Student: The target is an SRPBCC family protein from Gammaproteobacteria. What is its binding site like?

Tutor: Strands, loops and helices together form a largely hydrophobic site that also includes several charged residues.

Student: Here is the target sequence: MIELAKVSTTISAPVAVVFDYVTNMENYGDWFPGVVAIRSDNDLPHATVGKTYLETLQLPGGEYELSIEVIQSEAKGLFLTQGDLEGVLPQMTMRFSEEQEGTCTFDLQYHSRNTTLSEESEIIIALRKDLAERASTALVNLKNTF

The starting design is a three-helix minibinder of 67 residues: SEEEREKKLIKLFLKKFKKLIKYYKEKGDSKLSLDEIIEKIKEELKDEFKDEEEFYKVVAEVLSAFF

Backbone model:
Amino acid sequence: MIELAKVSTTISAPVAVVFDYVTNMENYGDWFPGVVAIRSDNDLPHATVGKTYLETLQLPGGEYELSIEVIQSEAKGLFLTQGDLEGVLPQMTMRFSEEQEGTCTFDLQYHSRNTTLSEESEIIIALRKDLAERASTALVNLKNTF
Amino acid sequence: SEEEREKKLIKLFLKKFKKLIKYYKEKGDSKLSLDEIIEKIKEELKDEFKDEEEFYKVVAEVLSAFF
């Protein structure tokens, strides 16, 4: 796997509150830039392994859809999803910890699962730059939610 | 405007990207990597982009939207 972005912030809210909010992926568009809509695809509860969502993206030239699946979910510690974009194979990882009572240290990390990509490729260099900016903005928005 | 130009270039790239991904997926061919697909699009659209820097900026903006 190739790491594309890793950002971190401290949120003035308990880990359980932050975990419940972000692991409901229907909230994703409220804090991550560029997500127009995301809805549950199957009937599993949020934060459940195997839960699927459909994300709708509005891009020049049309509307696009991405399927997202919860792969790992450990209450108050870890939440990991994977997207089905061919050629990129996106992965998102959220990590939660409490270093001080009533606060949440939140880590947001993105990878590509495509093992054929080189870290020196122009695609990866440019993607890391753009995604780091989006992810940094996302954490500002998320912090301001609480 | 620069913003309108960028939107035009994103639209052109996405049209080619979607078509090529669909083609290779239907063919059942995993031989063509992401790098090869992007290079094919770059060659097909070479007259539309100012240079490689502009091209890879557009690629990155498109792909990052899927995270």

How do they meet?

Tutor: Binder helix 1 lies against target L59, P60 and Y64, helix 2 against target L117 and I123, and helix 3 along the target helix carrying D130 and R134. The binder's terminal F66 and F67 sit among hydrophobic side chains. All structures and binding effects here are computed estimates, untested by experiment.

Student: What does the variant I10→F/E61→P do?

Tutor: It is predicted to impair binding. In helix 1, F10 adds target L59 to the existing P60 contact. P61 removes a negative charge near target D130 but loses the backbone hydrogen bond to target R134. Proline may disturb helix 3, though neither mutation is isolated.

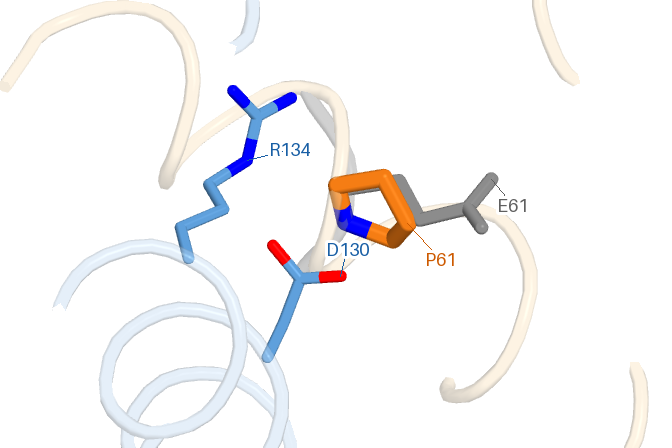
Binder E61→P is shown near target D130 and R134, with the old side chain gray, the new one orange and target residues blue. The close-ups each come from a single predicted structure, whose polar contacts are dashed; the text follows the consensus of the predictions, so the two can differ.

Student: What about D35→K/S64→T/A65→G?

Tutor: This variant is much less likely to bind, by the model, and has no reliable bound structure. Originally, S64 in helix 3 hydrogen-bonds to target D130 and R134, while D35 and A65 only graze the target. Branched threonine and flexible glycine could weaken that helix, but the cause is uncertain.

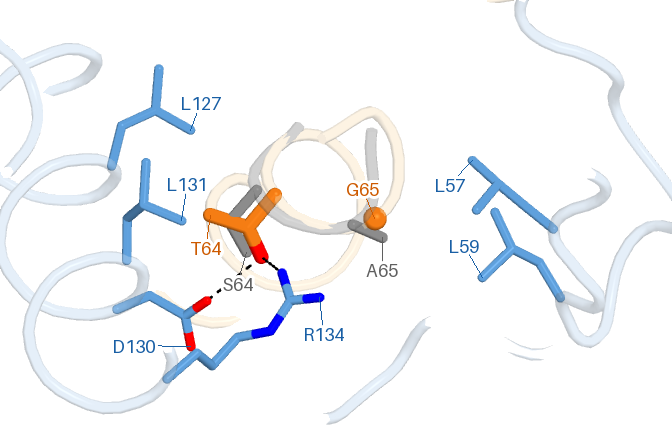
Binder S64→T/A65→G is shown with target L57, L59, D130 and R134.

Student: And D35→E/A65→S?

Tutor: The pair is predicted to improve binding and is carried forward. In helix 2, E35 rests against target L117 and I123 and hydrogen-bonds to the S118 backbone, plausibly because glutamate reaches farther than aspartate. S65 supplies a hydroxyl and gains a hydrogen bond to target R134. Either could contribute.

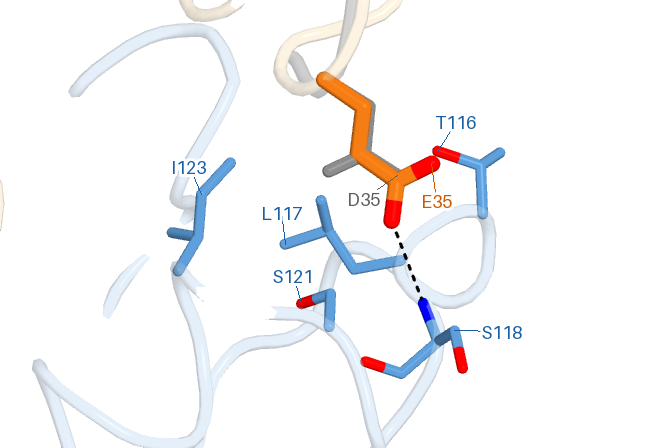
Binder D35→E is shown with target L117, S118 and I123.

Student: How does L14→Y/L63→E compare with that design?

Tutor: By the model, binding becomes much less likely. Position 14 in helix 1 trades target Y64 for G62, and position 63 in helix 3 trades target V88 for L127. Binder S65 also loses its hydrogen bond. A charge among hydrophobic residues is probably costly, although the tyrosine may share the blame.

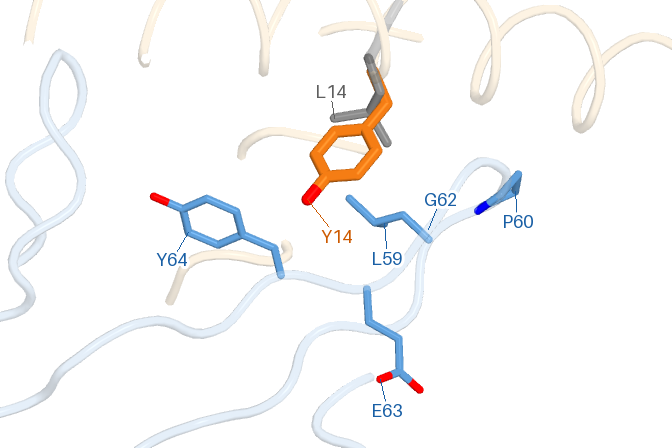
Binder L14→Y is shown with target L59, G62 and Y64.

Student: What happens with L34→F?

Tutor: The model makes this variant more likely to bind, so it becomes the best design so far. This helix 2 residue keeps target G87 and L117 and exchanges I123 for V88. The larger ring probably fits better against these target loops, even though binder S65 loses its hydrogen bond to target R134.

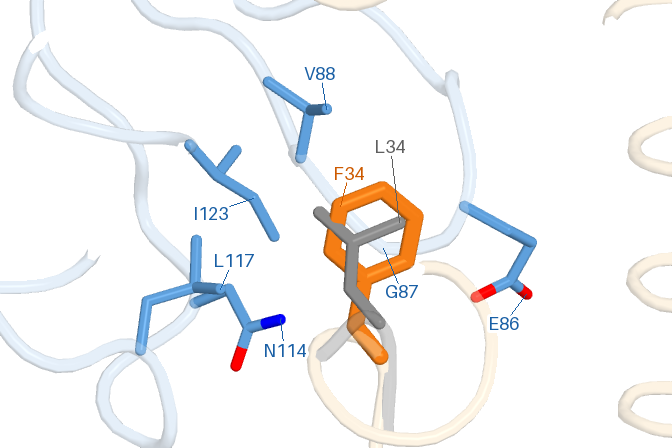
Binder L34→F is shown with target G87, V88, L117 and I123.

Student: And with K7→E/F34→L?

Tutor: These mutations are predicted to impair binding. In helix 1, E7 touches target P60 as lysine does, while L34 gives up target V88 for I123. Undoing the previous substitution is a plausible cause, but the charge reversal comes with it.

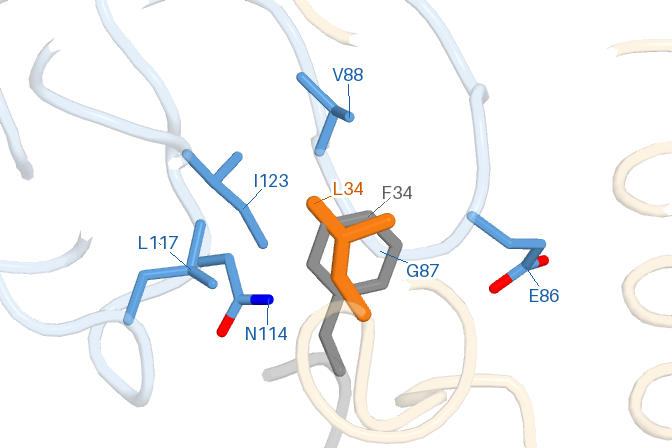
Binder F34→L is shown with target G87, V88, L117 and I123.

Student: How does I10→K/K18→Q/I21→V fare?

Tutor: It is more likely to bind, by the model, and all three helix 1 mutations are kept. Position 10 shifts from target P60 to L59, Q18 settles against target Y64, which K18 only brushes, and V21 retains target E86. Binder K11 gains a hydrogen bond to the target P60 backbone, while binder L14 and S64 lose some packing. The helix may sit better overall, but no single mutation can be credited.

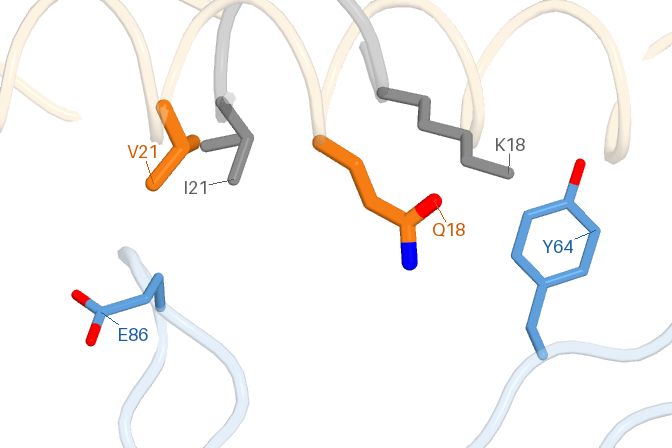
Binder K18→Q/I21→V is shown with target Y64 and E86.

Student: What about F34→W/Y56→N/F67→Y?

Tutor: The prediction is severely impaired binding, with no dependable placement on the target. Beforehand, Y56 in helix 3 lies against target E122 and I123, and F67 fills a pocket formed by target L4, V88, P90, Y110, L127 and L131. A buried hydroxyl there, lost packing at 56 or crowding at 34 could each be responsible.

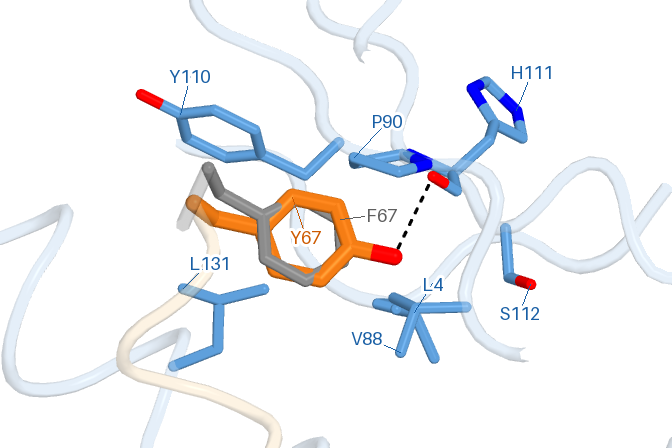
Binder F67→Y is shown with target L4, V88, P90, Y110 and L131.

Student: What does K11→G/I38→V do?

Tutor: It is predicted to improve binding and becomes the best design so far. Position 11 gives up lysine's contacts with target L59, P60 and G61, and its backbone now hydrogen-bonds to target Y64. Binder K7 gains target L59, and V38 in helix 2 retains target I123. Glycine usually destabilizes helices, but here it may allow a closer approach. Valine could also contribute.

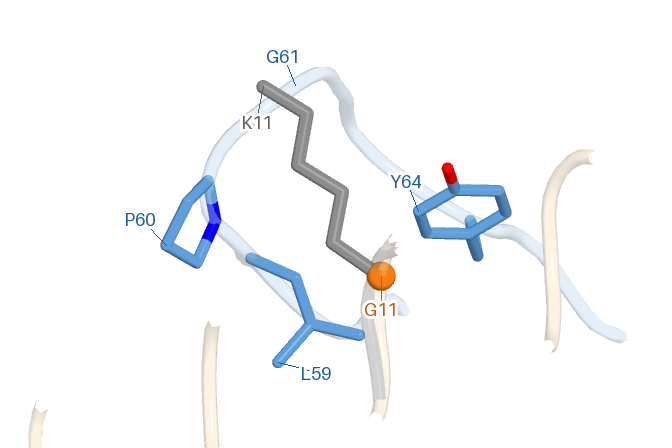
Binder K11→G is shown with target L59, P60, G61 and Y64.

Student: And K8→I/A60→Y/F66→V?

Tutor: That variant is far less likely to bind, by the model. I8 moves onto target P60 and Y60 adds target I123 to A126, but V66 loses the ring's contact with target L57. Binder K7 and K10 lose their contacts too, as binder L14 and K15 gain others. Valine may underfill its space, or tyrosine at 60 may displace helix 3.

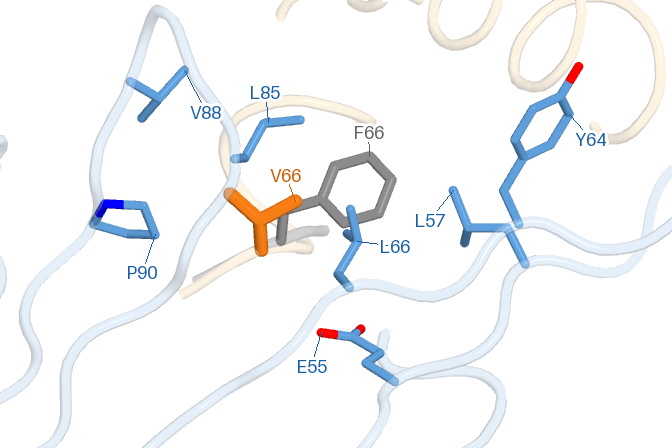
Binder F66→V is shown with target L57, L66 and L85.

Student: What about E61→Q alone?

Tutor: Predicted binding is essentially unchanged, so E61 stays. Glutamine removes the like-charge pairing with target D130 and preserves the backbone hydrogen bond to target R134. That suggests the repulsion costs little.

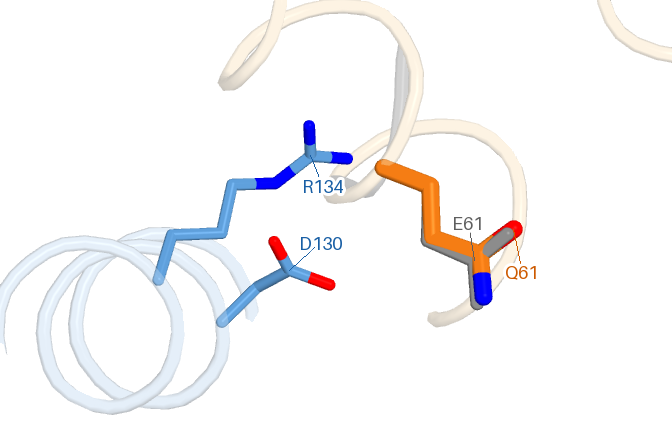
Binder E61→Q is shown with target D130 and R134.

Student: How does K7→E/F34→L/F67→M compare?

Tutor: It is about as likely to bind, by the model, and is not adopted. E7 keeps target L59 and P60, while L34 loses target V88, I123 and I124. M67 loses target L127 but retains the remaining pocket and the backbone hydrogen bond to target Y28. The contacts do not explain why the first two mutations are tolerated here but not earlier.

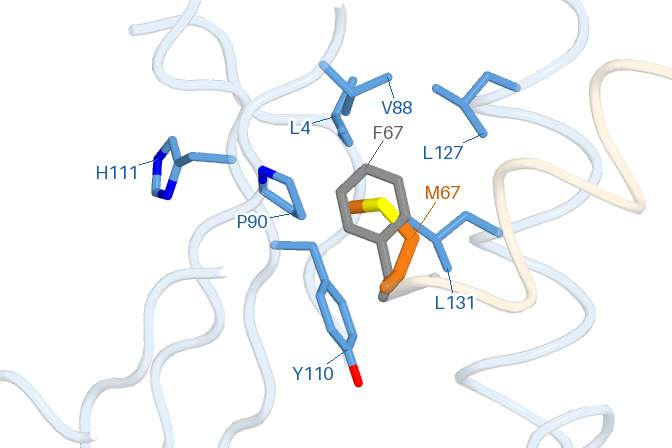
Binder F67→M is shown with target V88, P90, Y110 and L127.

Student: And F34→L/F66→L/F67→M?

Tutor: The model indicates no real change in binding, so the best design so far stands. L34 loses target V88 and I124. Binder L66 keeps target L57, L66 and L85 and adds Y64, while M67 retains the pocket packing. The hydrogen bonds to target Y28 and Y64 disappear, and binder L14 packs more widely. These hydrophobic replacements seem large enough to serve.

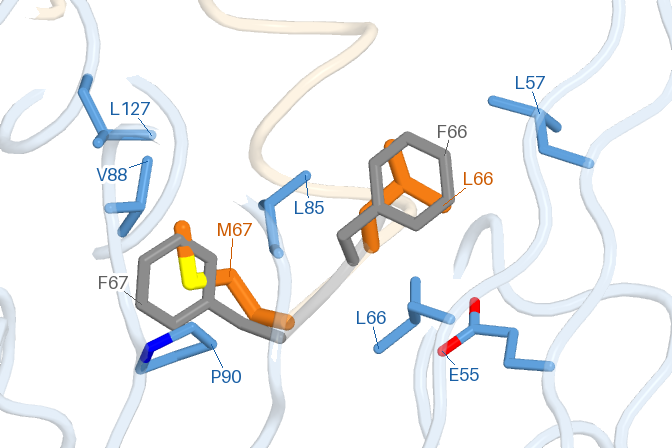
Binder F66→L/F67→M is shown with target L57, L66, L85, V88 and P90.

Student: What happens with F17→Y/F34→L?

Tutor: Binding is predicted to stay about level, and neither mutation is kept. F17 in helix 1 hardly reaches the target, whereas tyrosine, with its added hydroxyl, hydrogen-bonds to the target E86 backbone. Binder E35 also gains a hydrogen bond to target S121, but L34 loses target I123 and I124. Gains and losses may cancel.

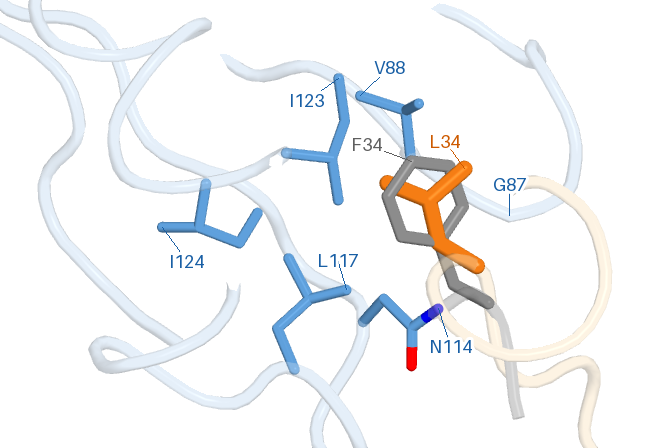
Binder F34→L is shown with target V88, L117, I123 and I124.

Student: What about E61→Q/F67→M?

Tutor: It is neither more nor less likely to bind, by the model, and is set aside. Both backbone hydrogen bonds survive, to target R134 and Y28 respectively. M67 loses target L4 and L127, but its flexible, nonpolar side chain apparently fills enough of the pocket.

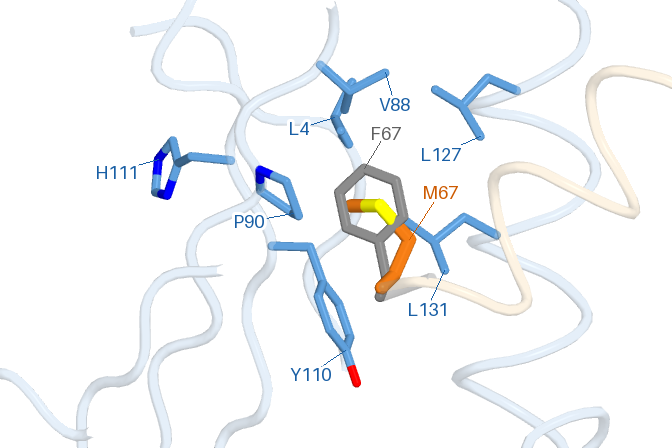
Binder F67→M is shown with target L4, Y110, L127 and L131.

Student: How does V21→I/V38→L/F67→W fare?

Tutor: This combination is predicted to impair binding. I21 and L38 keep target E86 and I123 respectively. W67 reaches target Q91 and H111 but loses L127 and the hydrogen bond to Y28. Tryptophan may be too bulky to sit as phenylalanine does, though its effect is not isolated.

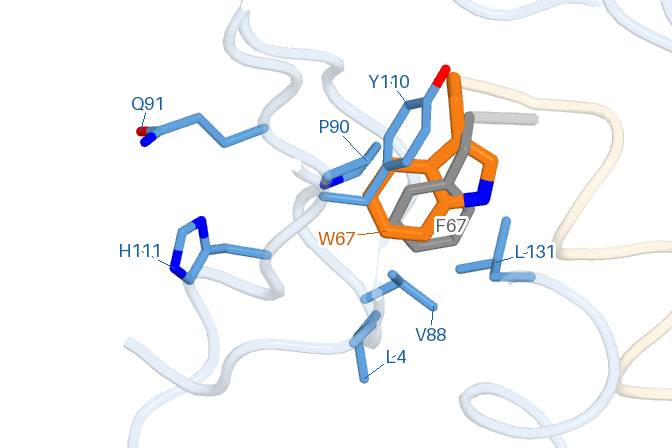
Binder F67→W is shown with target P90, Q91, Y110 and H111.

Student: And K7→E/Y23→R/E61→Q?

Tutor: Predicted binding hardly moves, so none is carried forward. E7 and Q61 preserve their packing and backbone hydrogen bond respectively, and position 23 in helix 1 has no lasting target contact as either residue. Binder F34 loses target I124 without evident cost.

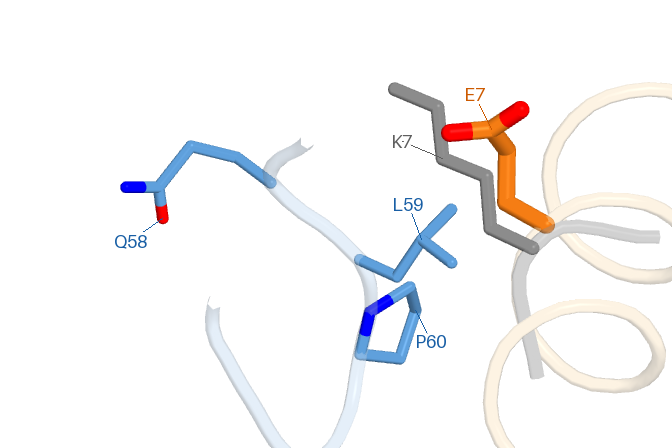
Binder K7→E is shown with target Q58, L59 and P60.

Student: What does K7→E do by itself?

Tutor: It leaves predicted binding about the same, and K7 stays. Either side chain lies against target L59 and P60, so charge seems unimportant here, although binder F34 again loses target I124. This points toward F34→L as the cause of the earlier K7→E/F34→L setback, but the surrounding sequence differs.

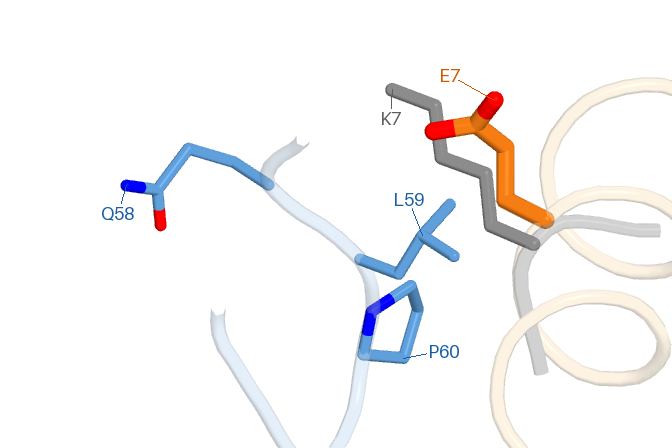
Binder K7→E is shown beside target Q58, L59 and P60.

Student: Which design is best overall?

Tutor: The one carrying I10→K/K11→G/K18→Q/I21→V/L34→F/D35→E/I38→V/A65→S. By the model, it is much more likely to bind than the starting design, and its interface is confidently predicted. Its sequence is: SEEEREKKLKGLFLKKFQKLVKYYKEKGDSKLSFEEIVEKIKEELKDEFKDEEEFYKVVAEVLSSFF

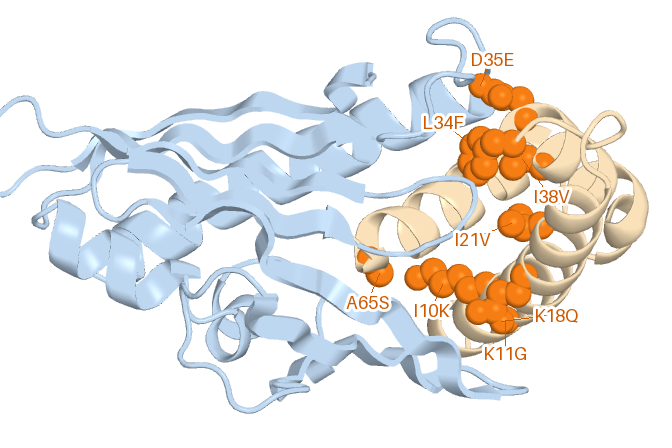
The final complex is shown with the target pale blue, the binder pale orange and side chains that differ from the start as orange spheres.

Student: What does this target want from a binder?

Tutor: The predictions favor sizable hydrophobic residues at the binder's end: F66 against target L57, L66 and L85, and F67 in the pocket around target V88, P90 and Y110. Leucine at 66 and methionine at 67 are tolerated in the combinations seen.

On helix 2, they favor F34 against target V88 and L117, the only improvement isolated to one mutation, although leucine serves in several later variants. Beside it, E35 reaches the target S118 backbone, and nonpolar V38 meets target I123. On helix 1, the favored combination puts G11, L14 and Q18 against target Y64, K10 against target L59, and K25 in a salt bridge with target E86. Helix 3 offers Y56 to target I123, small A60 to target A126, and the S64 hydroxyl to target D130.

The predictions disfavor variants with proline or glycine in helix 3, a charge at 63, tyrosine at 60, valine at 66, or tyrosine or tryptophan at 67. Each appears alongside other mutations, so these are patterns to avoid rather than established causes.